The target is a DUF427 domain-containing protein from Nonomuraea terrae.

Target sequence: MKAVAGETVVAEAANEAVVMMEGNVYFPPDSVVAGVLRDSATPYTCPWKGRAQYHDVLVGETVLNDGAWSYPDVNKSAAARVGRDFSGYVAFDGRQVRIEV

Starting minibinder sequence: GLREEVDAIVRDPGKKAFFIRRLGEHFESFPYYLEQIEEVESSDLSDEEKRRRIALIFVHFLREQNGQAAEKERILREALRAQ

Predicted starting complex, target first:
């Protein structure tokens, strides 16, 4: 699977390496292109996954504000529910970044 | 952009009520976000902080559910026009 911003691949992982939750593809942190994410101050907390970290996606000179998010410290109950600890996995905003299989 | 549009909806009680109703009618996942919105509304936060937090919940919902973007966009446009 690939996450693509315009014509730029920003993440790529094997299908078995991603986690699918709530219609979003969550990419392992090591599958995200180095240097494309910048932390955003935008707050959001999911009641079951935990505190989200929003990221801007930096593509050349373009900044996709809040184009991605991750859960840096996934609640233990959420990891148990999914069967994997997805701490640090990155989902992308489908309005700004598309997923290619 | 998206945040400013959602802020406009949240500040207008009629647009907000319309948006909540239409999202609930079209998306089985939306009641989960509505619970979060209702928790914020029942809190002791200031009205401005409530509006800010509610806007961010809407924004996150609009970003989820890949493959649903066209319907979410249509409802967003309708809410911006709502009385």

Every structure described here, and every gain, loss or lack of change, is a computed estimate rather than a measurement.

The variant H60W+N66H ranks far lower than the starting design. In the starting complex, binder H60 on helix 4 lies against target Y44, Y54 and W69 and hydrogen-bonds to Y54, while the binder's loop residue N66 only grazes the target. The variant has no reliably modelled binding mode. Tryptophan may be too bulky for this aromatic site, although either mutation could be responsible.

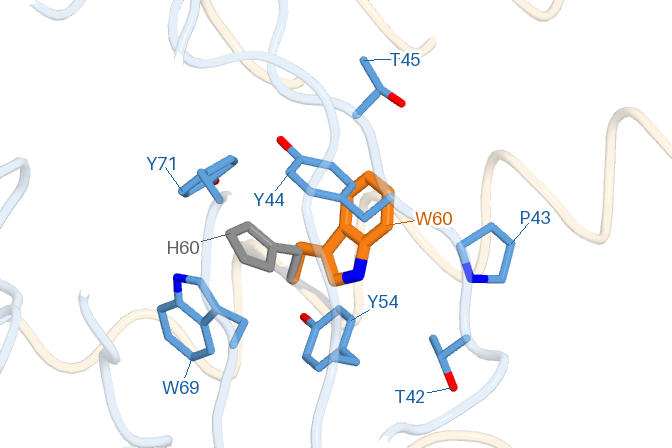
H60W laid onto the earlier pose near target Y44, Y54 and W69, with the old side chain gray, the new one orange and target residues blue. The close-ups each come from a single predicted structure, whose polar contacts are dashed; the description keeps to bonds found in a majority of the models.

Y32E+Q36D, on helix 3, is predicted to impair binding severely. Binder Y32 originally rests on target P47 and W48 and hydrogen-bonds to W48, while binder Q36 touches P47 and hydrogen-bonds to target Y44. The variant cannot be placed with confidence. Two carboxylates, costly to strip of water, probably suit these rings poorly.

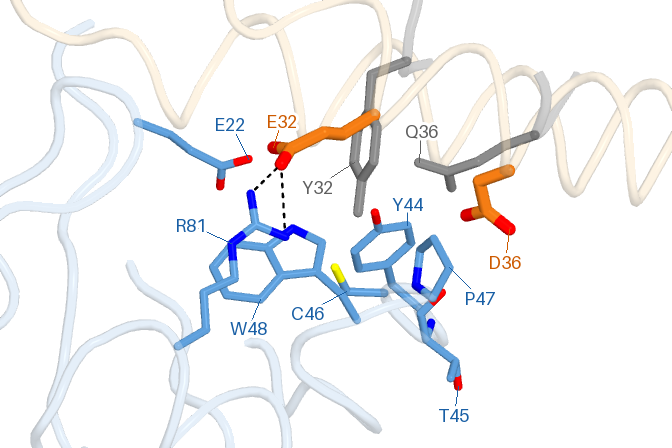
Y32E+Q36D beside target Y44, P47 and W48.

E39R+V59R also ranks far lower. Neither binder E39 on helix 3 nor V59 on helix 4 touches the target consistently, so lost contacts do not explain why the modelled complex becomes uncertain.

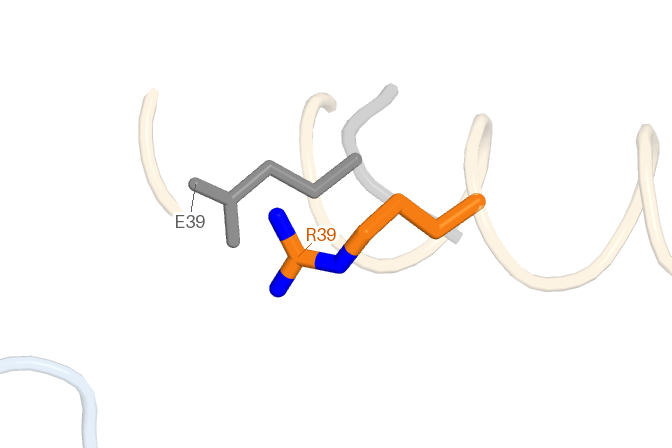
E39R, with no target residue close enough to be drawn.

With H60F+Q65W, predicted binding is again greatly impaired, and no dependable pose emerges. Phenylalanine keeps a ring at binder position 60 but cannot reproduce the hydrogen bond to target Y54. Tryptophan adds bulk where the binder's loop residue Q65 only brushes target E22 and N24. Both H60 variants fit a preference for a small, polar ring, but neither isolates it.

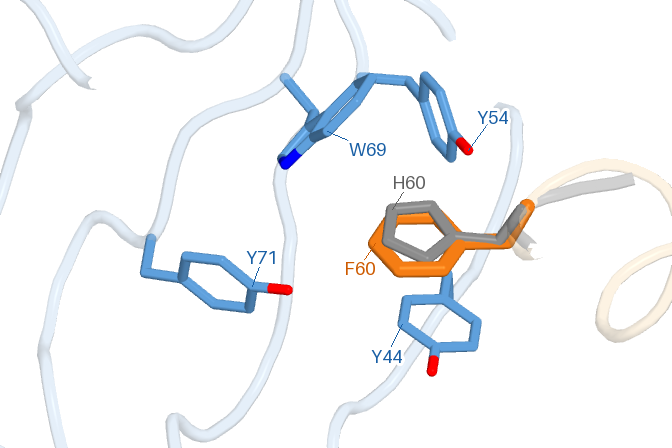
H60F laid onto the earlier pose among target Y44, Y54, W69 and Y71.

I57S, on helix 4, ranks lower than the starting design. Both isoleucine and serine make only marginal contact with target Y44. Elsewhere, binder Y33 replaces Q36 as a hydrogen-bond partner of that tyrosine, and binder R3 and E5 gain salt bridges to target D66 and R95, respectively. These changes do not readily explain the decline.

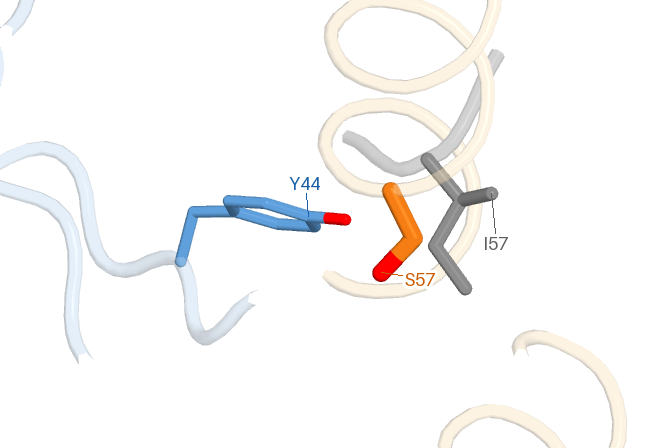
I57S near target Y44.

S42A+I57S ranks far higher than the starting design and becomes the running best. Binder position 42, on helix 3, has no steady target contact before or after, and S57 still only skims target Y44. The gains lie elsewhere: binder E5 forms a salt bridge with target R95, binder S29 hydrogen-bonds to target E22, and the backbone of binder N66 pairs with that of E22. Since I57S alone ranks lower, S42A makes the difference, at least alongside S57. Alanine favors helices and may settle the fold, an indirect effect that the contacts cannot establish.

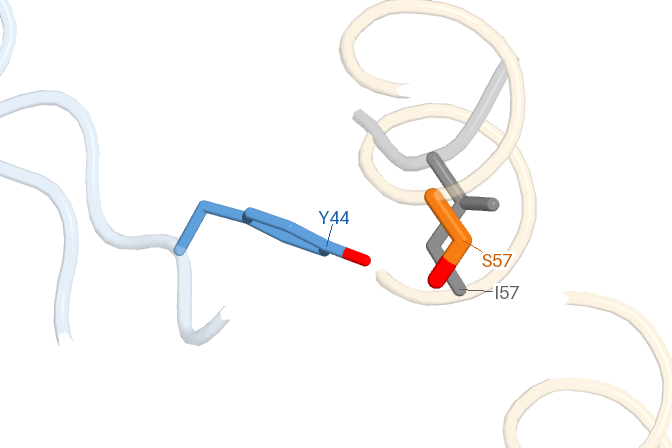
I57S, as part of S42A+I57S, near target Y44.

Adding R63L+N66R is predicted to impair binding sharply. In the running best, binder R63 on helix 4 lies along target Y54 and W69, hydrogen-bonds to Y54 and forms a salt bridge with target D93. Binder N66 rests against and hydrogen-bonds to target N24. The variant's placement is unreliable. Leucine cannot supply arginine's polar contacts, and a long side chain at position 66 may crowd the loop, so both mutations could contribute.

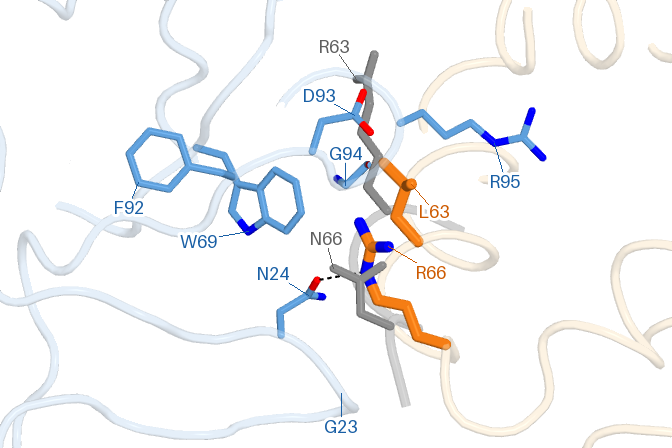
R63L+N66R with target N24, W69 and D93.

K72R, on helix 5, ranks higher and is carried forward. The lysine has no persistent target contact, and the arginine only just reaches target R95, which carries the same charge. Binder N66 also loses its hydrogen bond to target N24. The contacts leave this improvement unexplained.

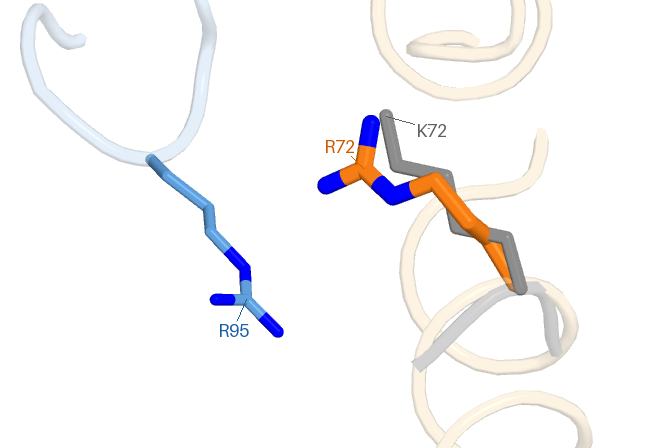
K72R near target R95.

E64R ranks far lower than this new running best. Binder E64, on helix 4, hydrogen-bonds to target Y26 and Y71, lies against W69 and forms a salt bridge with K49, despite sitting close to the acidic target E22. With arginine, no convincing complex is modelled. Reversing the charge might seem to suit E22, but it probably sets a larger, positive group against K49 and disrupts the tyrosine bonds.

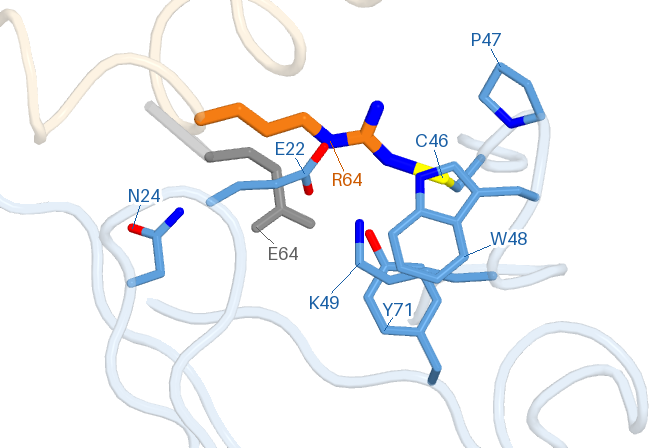
E64R with target E22, K49 and Y71.

E64I likewise impairs predicted binding heavily. Isoleucine keeps the contact with target W69 and makes a backbone hydrogen bond to N24, but gives up the bonds to Y26, Y71 and K49. Binder S29 and Q65 also lose their hydrogen bonds to target E22. Nonpolar contact appears to be a poor substitute for the polar network, even with the like charge near E22 removed.

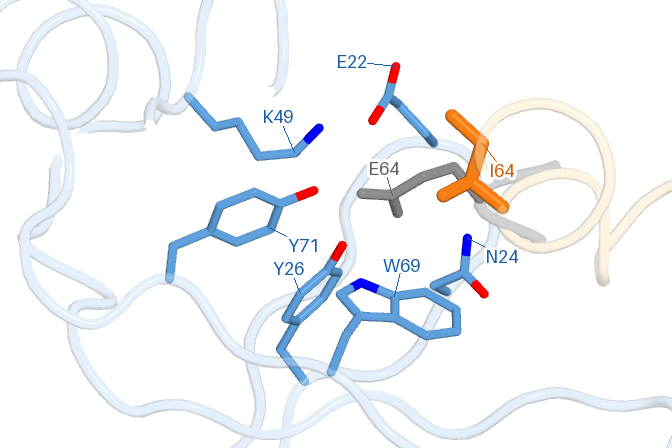
E64I among target Y26, K49, W69 and Y71.

E64N+Q65N ranks far lower as well. Binder N64 hydrogen-bonds to target Y26, K49 and Y71, but lacks glutamate's salt bridge and its contact with W69. The shortened binder residue 65 no longer hydrogen-bonds to target E22, nor does binder S29. Q65N may share the blame, yet all three replacements of E64 remove the negative charge, which suggests that the pairing with target K49 matters.

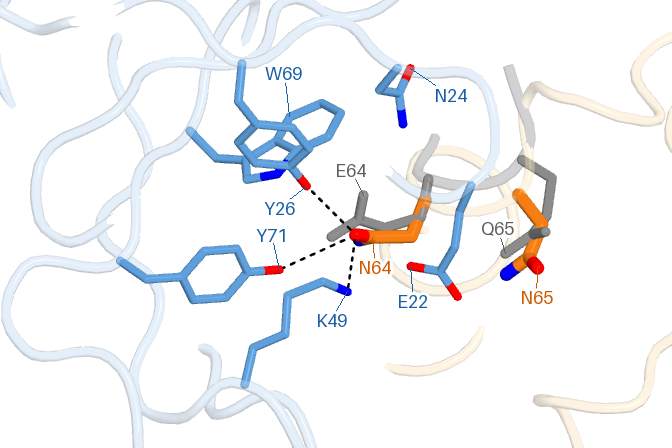
E64N+Q65N with target E22, Y26, K49 and Y71.

L2I, on helix 1, leaves the ranking essentially unchanged and is not kept. Both isomers lie against target R95, and in the variant binder R72 sits close to that like charge. This contact seems to tolerate either branching pattern.

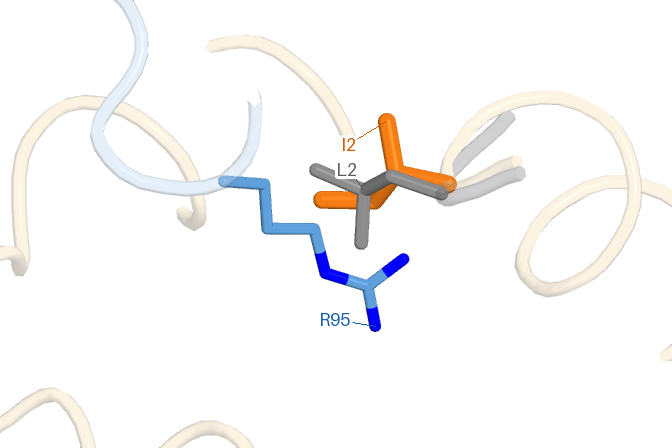
L2I beside target R95.

G1D+Y32L is predicted to improve binding, and both mutations join the running best. Binder Y32 contacts only target P47 in the preceding design, whereas L32 reaches both P47 and W48. At the binder's N-terminus, aspartate grazes target R95 as glycine does, without a salt bridge. The gain comes although binder S29 loses its bond to target E22 and binder E64 its contact with target W69. Leucine may fit the nonpolar rings better, and aspartate may offer a longer-range attraction to R95, but their contributions cannot be separated.

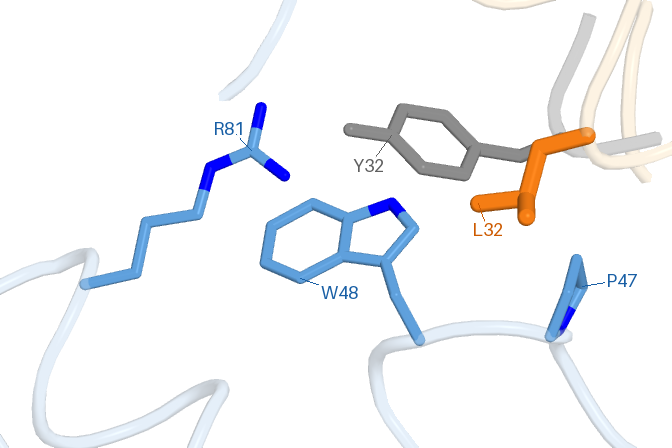
Y32L with target P47, W48 and R81.

Y33F+L76S ranks far lower, with no trustworthy placement on the target. Beforehand, binder Y33 on helix 3 rests on target P47, and binder L76 on helix 5 lightly touches target R95. Phenylalanine removes only a hydroxyl, whereas serine removes a hydrophobic side chain that may support the binder's fold. Either loss could matter.

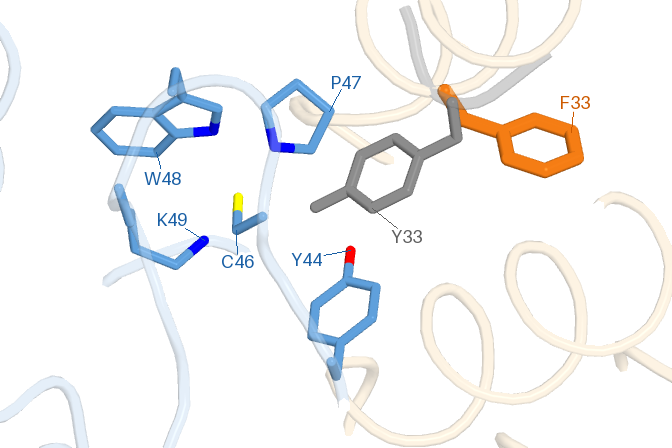
Y33F near target Y44, P47 and W48.

N66Y is predicted to impair binding. Binder N66 pairs its backbone with that of target E22, hydrogen-bonds to the backbone of G23 and lies against N24. Tyrosine keeps the N24 contact and extends to target G94 and I99, hydrogen-bonding to the I99 backbone. However, the G23 bond disappears, and binder residues 66 and 67 both lose their backbone pairing with E22. The new contacts apparently do not repay that loss.

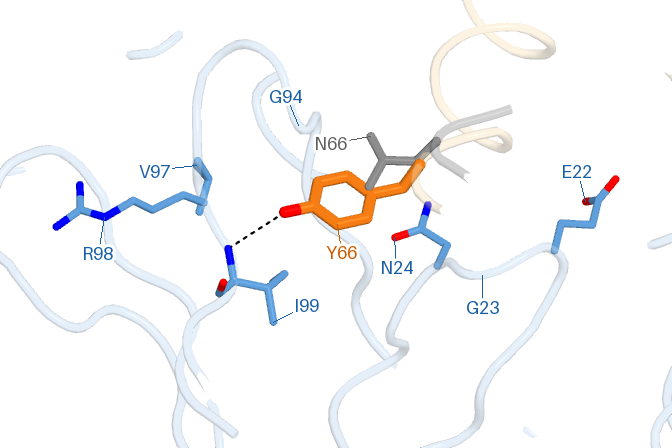
N66Y with target E22, G23, N24, G94 and I99.

L2I+N66P ranks far lower than the running best. Binder I2 retains the contact with target R95, and binder P66 rests on target G23 and N24, but binder residues 65, 66 and 67 all lose their hydrogen bonds to target E22. New bonds from binder R3 to target N65 and D66 do not compensate. Since L2I alone is neutral in an earlier background, proline is the likelier cause: it lacks a backbone NH and restricts the loop's shape.

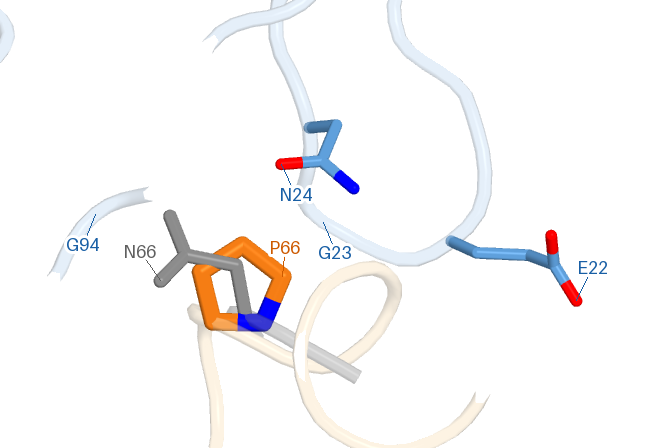
N66P beside target E22, G23 and N24.

The best design overall carries G1D+Y32L+S42A+I57S+K72R. It ranks far higher than the start, and its interface is predicted with confidence.

Final sequence: DLREEVDAIVRDPGKKAFFIRRLGEHFESFPLYLEQIEEVEASDLSDEEKRRRIALSFVHFLREQNGQAAERERILREALRAQ

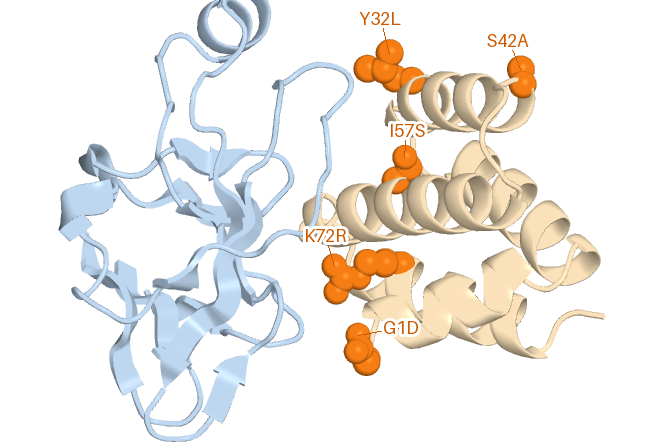
The whole final complex, with the target pale blue, the binder pale orange and the side chains that differ from the start as orange spheres.

The predictions favor a binder whose helix 4 meets the target's aromatic surface with polar side chains. These are a histidine at 60 that hydrogen-bonds to target Y54 and Y71, an arginine at 63 that lies along target Y54 and W69 and pairs with D93, and a glutamate at 64 that engages target Y26, Y71 and K49. The evidence is most direct for position 64, since 60 and 63 change only in double variants. In the following loop, binder Q65, N66 and G67 hold target E22, largely through backbone bonds, and a compact asparagine at 66 is preferred.

Around this center, the favored binder places L32 and Y33 on target P47, Q36 against target Y44, and L56 on target T42 and P43. It meets target R95 with leucine or isoleucine at position 2 and with the acidic E5 and E73. Alanine at 42, alongside S57, and arginine at 72 are also favored despite little or no direct contact. The predictions argue against removing the negative charge at 64 or putting tyrosine or proline at 66. Less certainly, because the mutations come in pairs, they also disfavor larger rings at 60, leucine at 63 and acids at 32 and 36.